How can one binder satisfy a surface that mixes acidic and basic side chains with nonpolar patches and exposed backbone? Burying a polar group costs it its water, so each needs a suitable partner. The surface here belongs to a DUF559 domain-containing protein from Bacteroidota, and the binder is a nanobody.

Target sequence: MQKNCFGCNSCIGYEVLNYSILNFNYPLCINCQSWFKTTAQKATKEALDLYFELRKRGVPAELEKWDGFKTIDIAIVEARINIEIDGMQHSFSPVQARSDLMRTYYSFMKGYYTLRIPNQLVRFHLEETADMITDILSEGARKNKRY

Starting nanobody: DVQLVESGGGLVQAGGSLRLSCAASGFTISHRNMYWGRQAPGKGREWVSGIYAYTGRTAYASSVKGRFTISRDNAKNTLYLQMNNLKPEDTALYYCVKSSGYFDPDKPALNENSYWGQGTQVTVSS

Residues are numbered sequentially along each chain, not by an antibody scheme. Every structure, and every gain, loss or tie, is a computational estimate rather than a measurement. Each variant is made from the incumbent, the best design so far, and all mutations are in the binder.

What is the predicted net effect on binding of tyrosine 54 to arginine, serine 100 to tyrosine and lysine 107 to serine? In CDR2, Tyr54 lies against the target's Gly58, Val59, Pro60, Thr134, Leu137 and Ser138, hydrogen-bonds to Glu78, and pairs backbones with target Arg57. In CDR3, Ser100 has no steady contact and Lys107 grazes the target's Cys8 and Asn9.

A large predicted loss, with no reliable pose. Putting a charge on a largely nonpolar patch is a plausible cause, but the mutations cannot be separated.

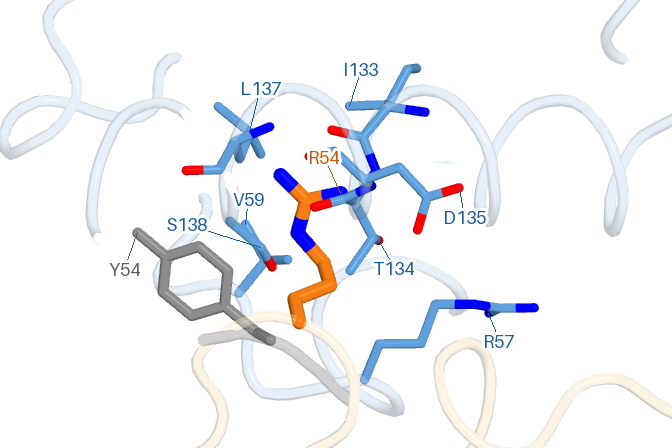
Tyrosine 54 to arginine, overlaid on the earlier pose near target Val59, Thr134 and Leu137, with the old side chain gray, the new one orange and target residues blue. Each close-up shows one of several predicted models, with close polar atoms joined by dashes; the text follows the consensus of the predictions, so the two can differ.

Does threonine 55 to arginine help, hurt or leave binding unchanged? This CDR2 threonine only hydrogen-bonds through its backbone to target Ser138.

It helps greatly in the prediction, and the variant becomes the incumbent. The arginine keeps that bond, forms a salt bridge with target Glu78, hydrogen-bonds to the backbone of Leu137 and rests against Ala141. The binder's Arg57 also gains a salt bridge to Glu78. A long, positive side chain apparently reaches partners that threonine cannot.

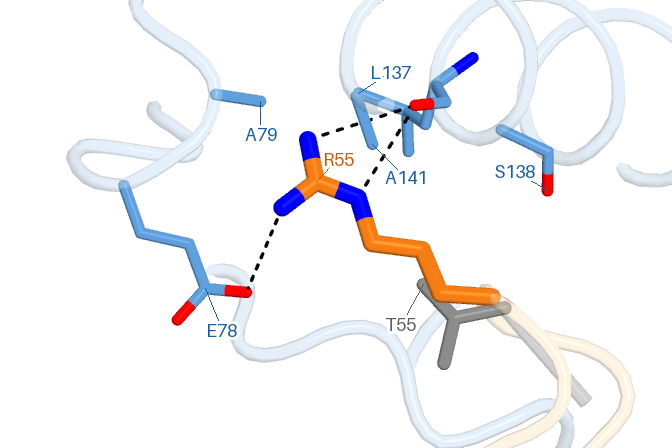
Threonine 55 to arginine, with target Glu78, Leu137, Ser138 and Ala141.

Does serine 30 to arginine retain, exceed or fall short of the incumbent's predicted binding? Ser30, in CDR1, only brushes target Asp135.

It roughly retains it, and the incumbent stays. Arg30 forms a salt bridge with Asp135, but at the rim of an interface such a pair may only repay the cost of shedding water and ordering a flexible side chain.

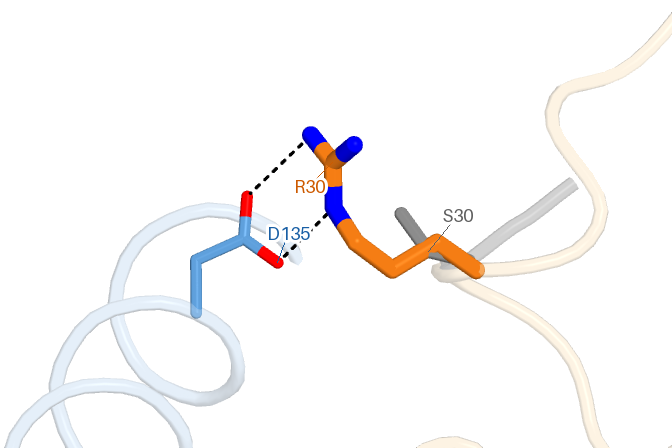
Serine 30 to arginine, with target Asp135.

What is the net effect of alanine 109 to valine? Ala109, in CDR3, makes glancing contact with the target's Asn4 and Asn9.

A large loss of predicted binding, with no dependable pose. The old contacts do not explain it, though a branched side chain might disturb the loop's shape.

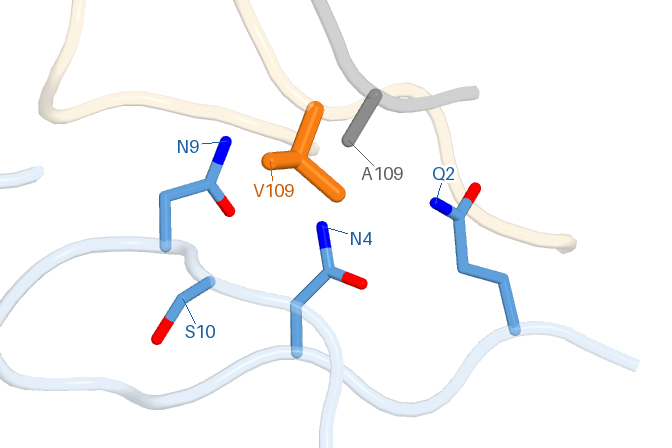
Alanine 109 to valine, overlaid on the earlier pose near target Asn4 and Asn9.

How would you rate tyrosine 52 to phenylalanine, tyrosine 102 to valine and leucine 110 to isoleucine together? Tyr52, in CDR2, rests on target Gly58. In CDR3, Tyr102 leans on target Asn9 and hydrogen-bonds to it through its backbone, while Leu110 has no steady contact.

They help predicted binding, and this becomes the incumbent. Val102 keeps the backbone bond and settles against the target's Arg55 and Lys56, and binder Asn111 now meets target Asn4. Phe52 only skims target Arg57, and Ile110 still has no steady partner. CDR3 may sit more snugly, but no single mutation can take the credit.

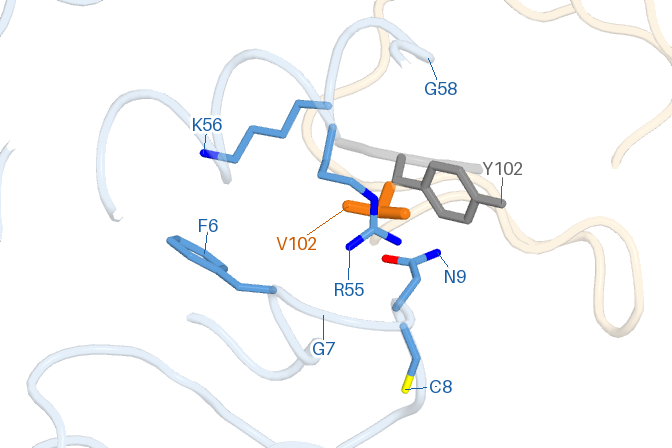
Tyrosine 102 to valine, with target Asn9, Arg55 and Lys56.

Does combining histidine 31 to asparagine, arginine 57 to lysine and glycine 101 to alanine retain, exceed or fall short of the incumbent's binding? His31, in CDR1, hydrogen-bonds to the target's Asp131 and Asp135. Binder Arg57 pairs with target Glu78, and Gly101, in CDR3, grazes the target's Asn9 and Lys56.

It is predicted to fall far short. Lys57 keeps the salt bridge and Ala101 the light contacts, but Asn31 no longer bonds to Asp135, and binder Asn111 loses a hydrogen bond to Asn9. Small losses in separate loops may add up.

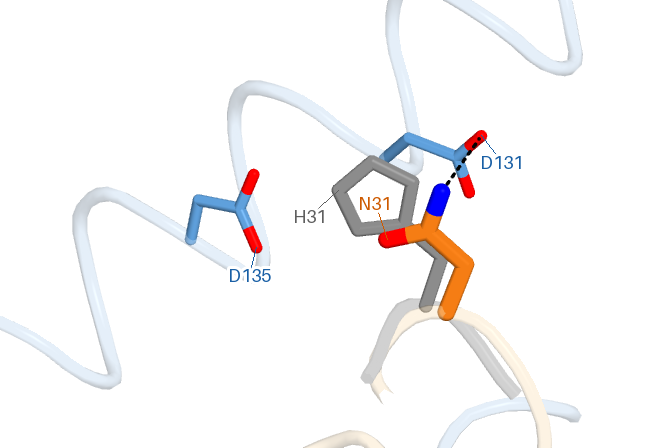
Histidine 31 to asparagine, with target Asp131 and Asp135.

What is the net effect of tyrosine 54 to threonine? The tyrosine covers the target's Gly58, Val59, Pro60 and Leu137, bonds to Glu78 and pairs backbones with target Arg57.

A large predicted loss, and no credible pose emerges. This mutation stands alone, so the tyrosine itself matters. Threonine has a hydroxyl too, but is probably too short to cover the patch or reach Glu78.

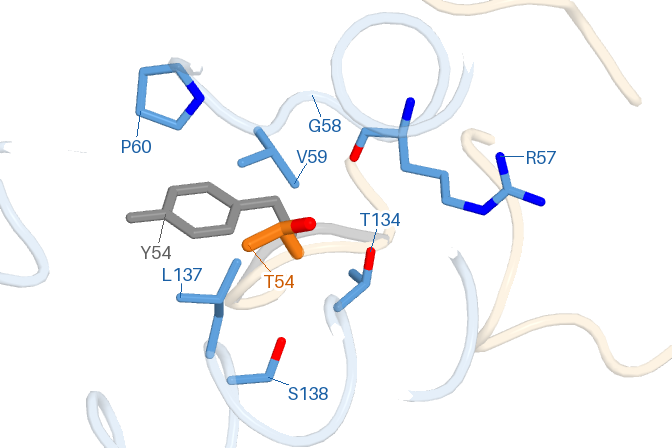
Tyrosine 54 to threonine, overlaid on the earlier pose near target Gly58, Val59, Pro60 and Leu137.

Do arginine 55 to aspartate, valine 102 to tyrosine and asparagine 111 to serine help, hurt or make no difference? Binder Arg55 engages the target's Glu78, Leu137, Ser138 and Ala141. Val102 touches the target's Asn9, Arg55 and Lys56, and Asn111 its Asn4 and Asn9.

They hurt predicted binding badly, leaving no trustworthy pose. Earlier incumbents accommodated Tyr102, so suspicion falls more on placing an acid near Glu78, though Ser111 may contribute.

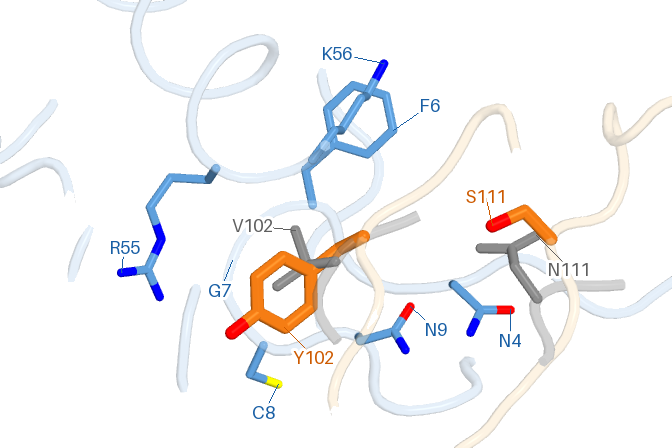
Valine 102 to tyrosine and asparagine 111 to serine, with target Asn4, Asn9, Arg55 and Lys56.

Does arginine 32 to proline retain, exceed or fall short of the incumbent's binding? Arg32, in CDR1, forms salt bridges with the target's Glu127 and Asp131, but lies near the like charge of target Arg57.

It falls short in the prediction. Pro32 makes no steady contact, and binder Val102 slips off target Arg55. The salt bridges seem to outweigh the repulsion, although proline may also distort the loop.

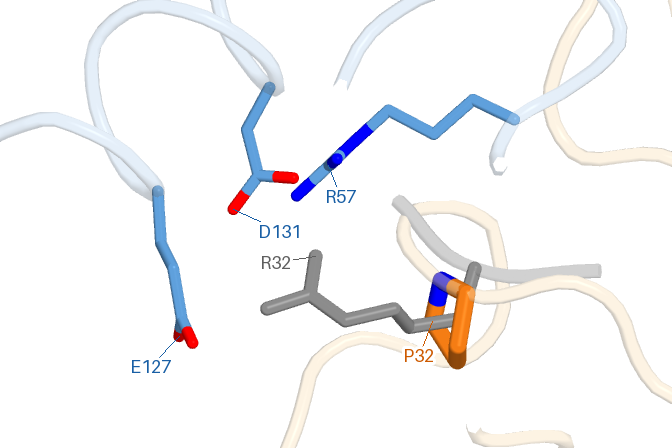
Arginine 32 to proline, with target Arg57, Glu127 and Asp131.

What is the net effect of arginine 57 to glycine? This CDR2 arginine's contact is its salt bridge with target Glu78.

A large predicted loss. Gly57 has no lasting contact, which suggests that the bridge matters even with binder Arg55 nearby. Glycine may also loosen the loop.

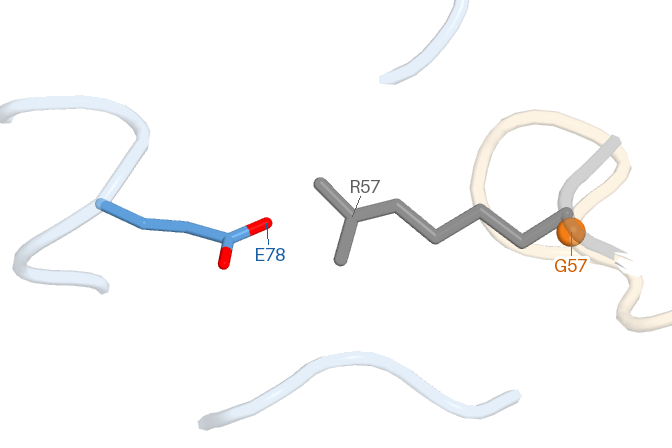
Arginine 57 to glycine, with target Glu78.

Is arginine 55 to glycine helpful, harmful or neutral? The binder's arginine spans the target's Glu78, Leu137, Ser138 and Ala141.

Very harmful to predicted binding. Only the backbone bond to Ser138 survives. Binder Tyr54 also stops pressing against Glu78, and Asn111 loses its bond to target Asn9. The arginine side chain appears both to grip the target and to steady other contacts.

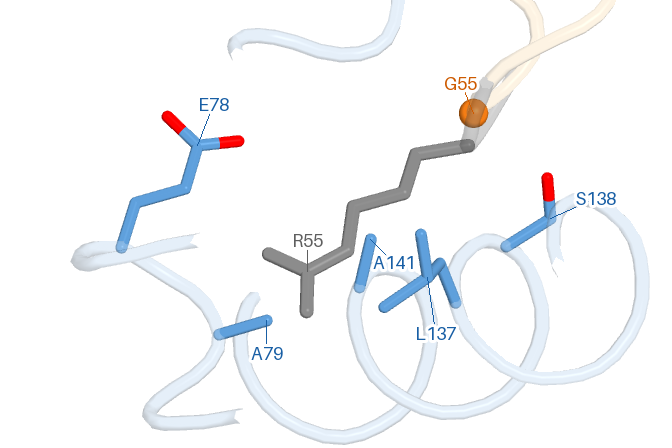
Arginine 55 to glycine, with target Glu78, Leu137, Ser138 and Ala141.

How does a variant with arginine 32 to tyrosine, arginine 57 to tyrosine and glycine 101 to valine compare with the incumbent? Binder Arg32 pairs with the target's Glu127 and Asp131, binder Arg57 pairs with Glu78, and Gly101 brushes Asn9 and Lys56.

Its predicted binding falls far short. Tyr32 hardly reaches Glu127, Tyr57 lies against Glu78 and hydrogen-bonds to it, and Val101 rests on Asn9. Binder Arg55 gains contact with target Ala79 but loses its bridge to Glu78. Neutral contacts seem poor substitutes for these charge pairs, though Val101 may share the blame.

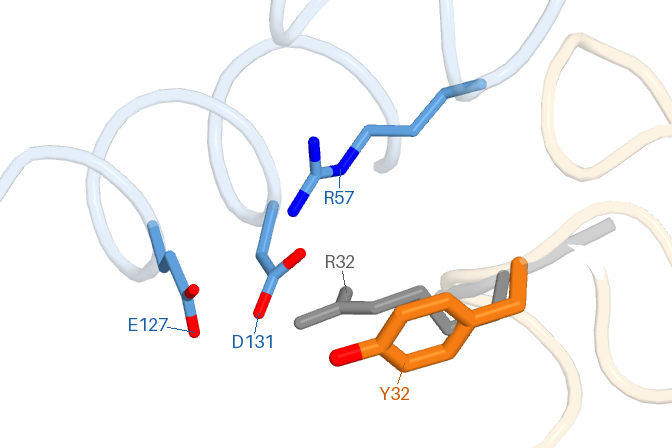
Arginine 32 to tyrosine, with target Arg57, Glu127 and Asp131.

What is the net effect of alanine 53 to leucine, arginine 55 to glutamine and aspartate 104 to serine? Ala53, in CDR2, sits against target Arg57 and bonds through its backbone to target Ser138. Binder Arg55 bridges to target Glu78, and Asp104, in CDR3, grazes target Cys8.

A large predicted loss, with no convincing pose. Glutamine cannot form the salt bridge and leucine may crowd its site, but neither effect is isolated.

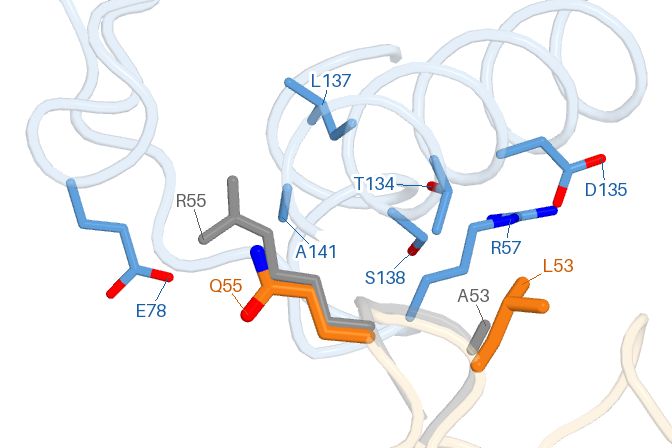
Arginine 55 to glutamine and alanine 53 to leucine, with target Arg57, Glu78 and Ser138.

How would you rate tyrosine 54 to isoleucine, arginine 55 to aspartate and asparagine 111 to serine? Binder Tyr54 and Arg55 both engage the target's Glu78 and Leu137, while Asn111 meets its Asn4 and Asn9.

They hurt severely in the prediction, and no reliable pose is found. Isoleucine cannot hydrogen-bond to Glu78 and aspartate should repel it, so CDR2 probably loses its hold.

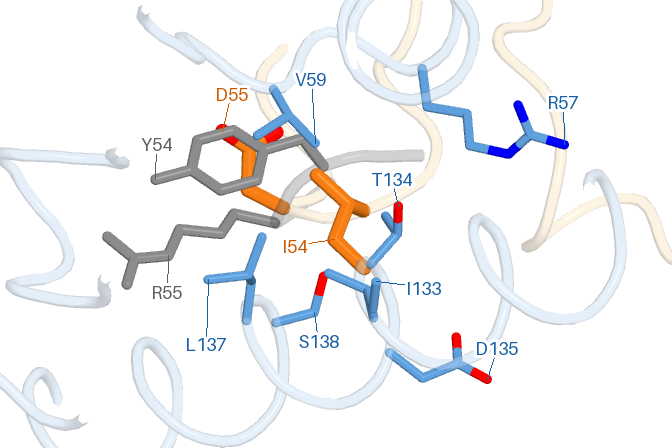
Tyrosine 54 to isoleucine and arginine 55 to aspartate, overlaid on the earlier pose near target Val59, Leu137 and Ser138.

Does asparagine 33 to glutamine retain, exceed or fall short of the incumbent's binding? Asn33, in CDR1, hydrogen-bonds to the backbone of target Lys56 and lies against target Arg57.

It is predicted to fall short. Gln33 merely brushes Lys56. The amide is the same, but an extra methylene probably carries it out of position.

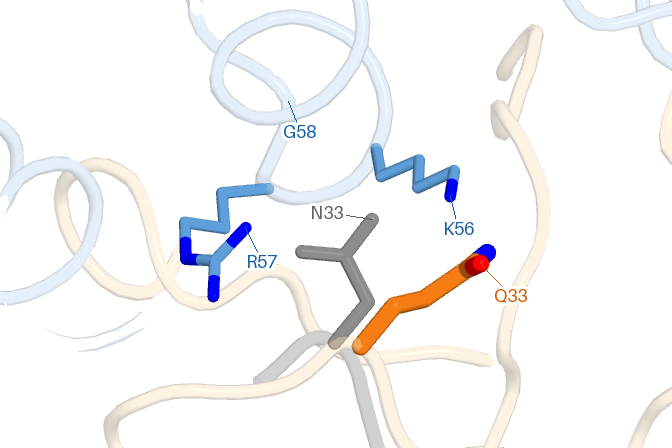
Asparagine 33 to glutamine, with target Lys56, Arg57 and Gly58.

What is the net effect of glycine 101 to tyrosine? The glycine lightly touches the target's Asn9 and Lys56.

A large loss of predicted binding. Tyr101 rests on target Gln2 and hydrogen-bonds to it, and the backbone of binder Lys107 bonds to Asn9, but binder Asn111 loses its hold on Asn4 and Asn9. A side chain here may force CDR3 to rearrange, which would also fit the variants containing alanine or valine.

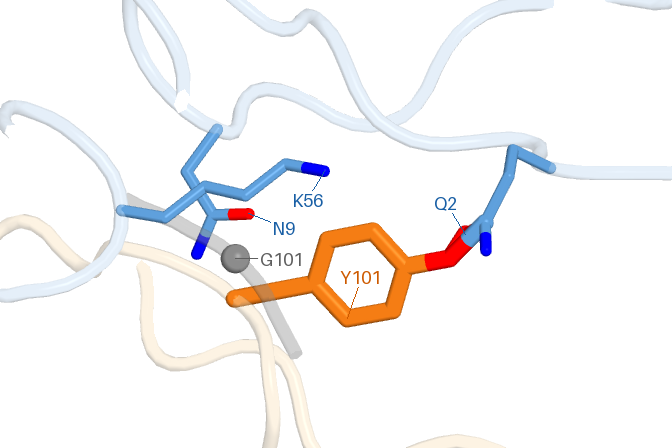
Glycine 101 to tyrosine, with target Gln2, Asn9 and Lys56.

Do asparagine 33 to glutamate, arginine 55 to tryptophan and valine 102 to threonine help, hurt or change nothing? Asn33 bonds to the backbone of target Lys56, binder Arg55 pairs with target Glu78, and Val102 lies against the target's Arg55 and Lys56.

They hurt predicted binding greatly, and the pose becomes uncertain. Glutamate cannot donate the hydrogen bond, tryptophan lacks the charge, and threonine makes a nonpolar contact more polar. Any of these could contribute.

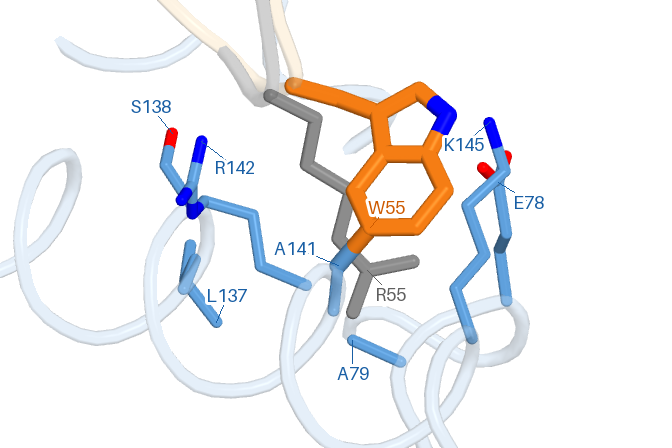
Arginine 55 to tryptophan, with target Glu78, Leu137, Ser138 and Ala141.

Does aspartate 104 to arginine retain, exceed or fall short of the incumbent's binding? Asp104 only skims target Cys8.

It falls short in the prediction. Arg104 lies against Cys8 and hydrogen-bonds to its backbone, so the contacts do not explain the loss. Reversing the charge near a basic part of the target may be costly.

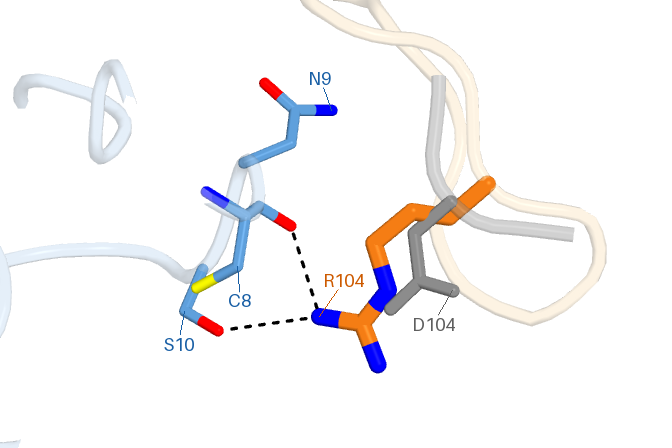
Aspartate 104 to arginine, with target Cys8, Asn9 and Ser10.

The best design overall carries threonine 55 to arginine, tyrosine 52 to phenylalanine, tyrosine 102 to valine and leucine 110 to isoleucine. Its predicted binding is far better than that of the start, and its modelled interface is moderately confident.

Final nanobody: DVQLVESGGGLVQAGGSLRLSCAASGFTISHRNMYWGRQAPGKGREWVSGIFAYRGRTAYASSVKGRFTISRDNAKNTLYLQMNNLKPEDTALYYCVKSSGVFDPDKPAINENSYWGQGTQVTVSS

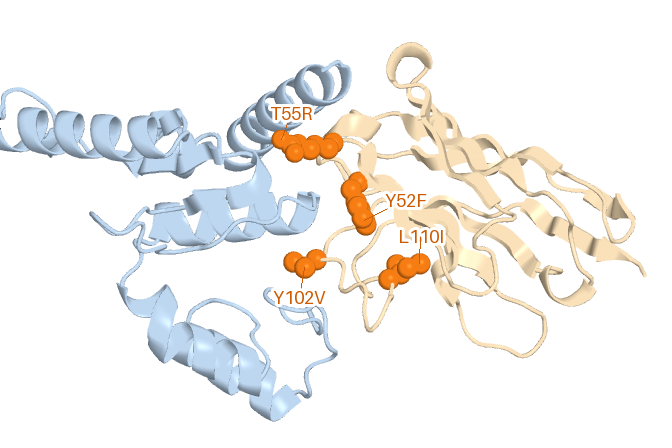
The final complex, with the target pale blue, the binder pale orange and side chains that differ from the start as orange spheres.

The predictions favor a binder anchored by CDR2, with tyrosine at position 54 covering the target's Gly58 to Pro60 and Leu137, and arginines at binder positions 55 and 57 pairing with target Glu78. In CDR1 they favor Arg32 against the target's Glu127 and Asp131, and the short amide of Asn33 against the backbone of target Lys56. His31 bonds to the target's Asp131 and Asp135, though it is never tested alone. In CDR3 they favor Gly101 and Ala109, while Val102 and Asn111 meet the target around Asn9, with support only from combined mutations.

They disfavor shrinking binder Tyr54, removing positive charge near target Glu78, and adding bulk at binder positions 101 or 109. A new contact at the rim is not enough in itself, since arginine brings no predicted gain at binder position 30 and a loss at 104.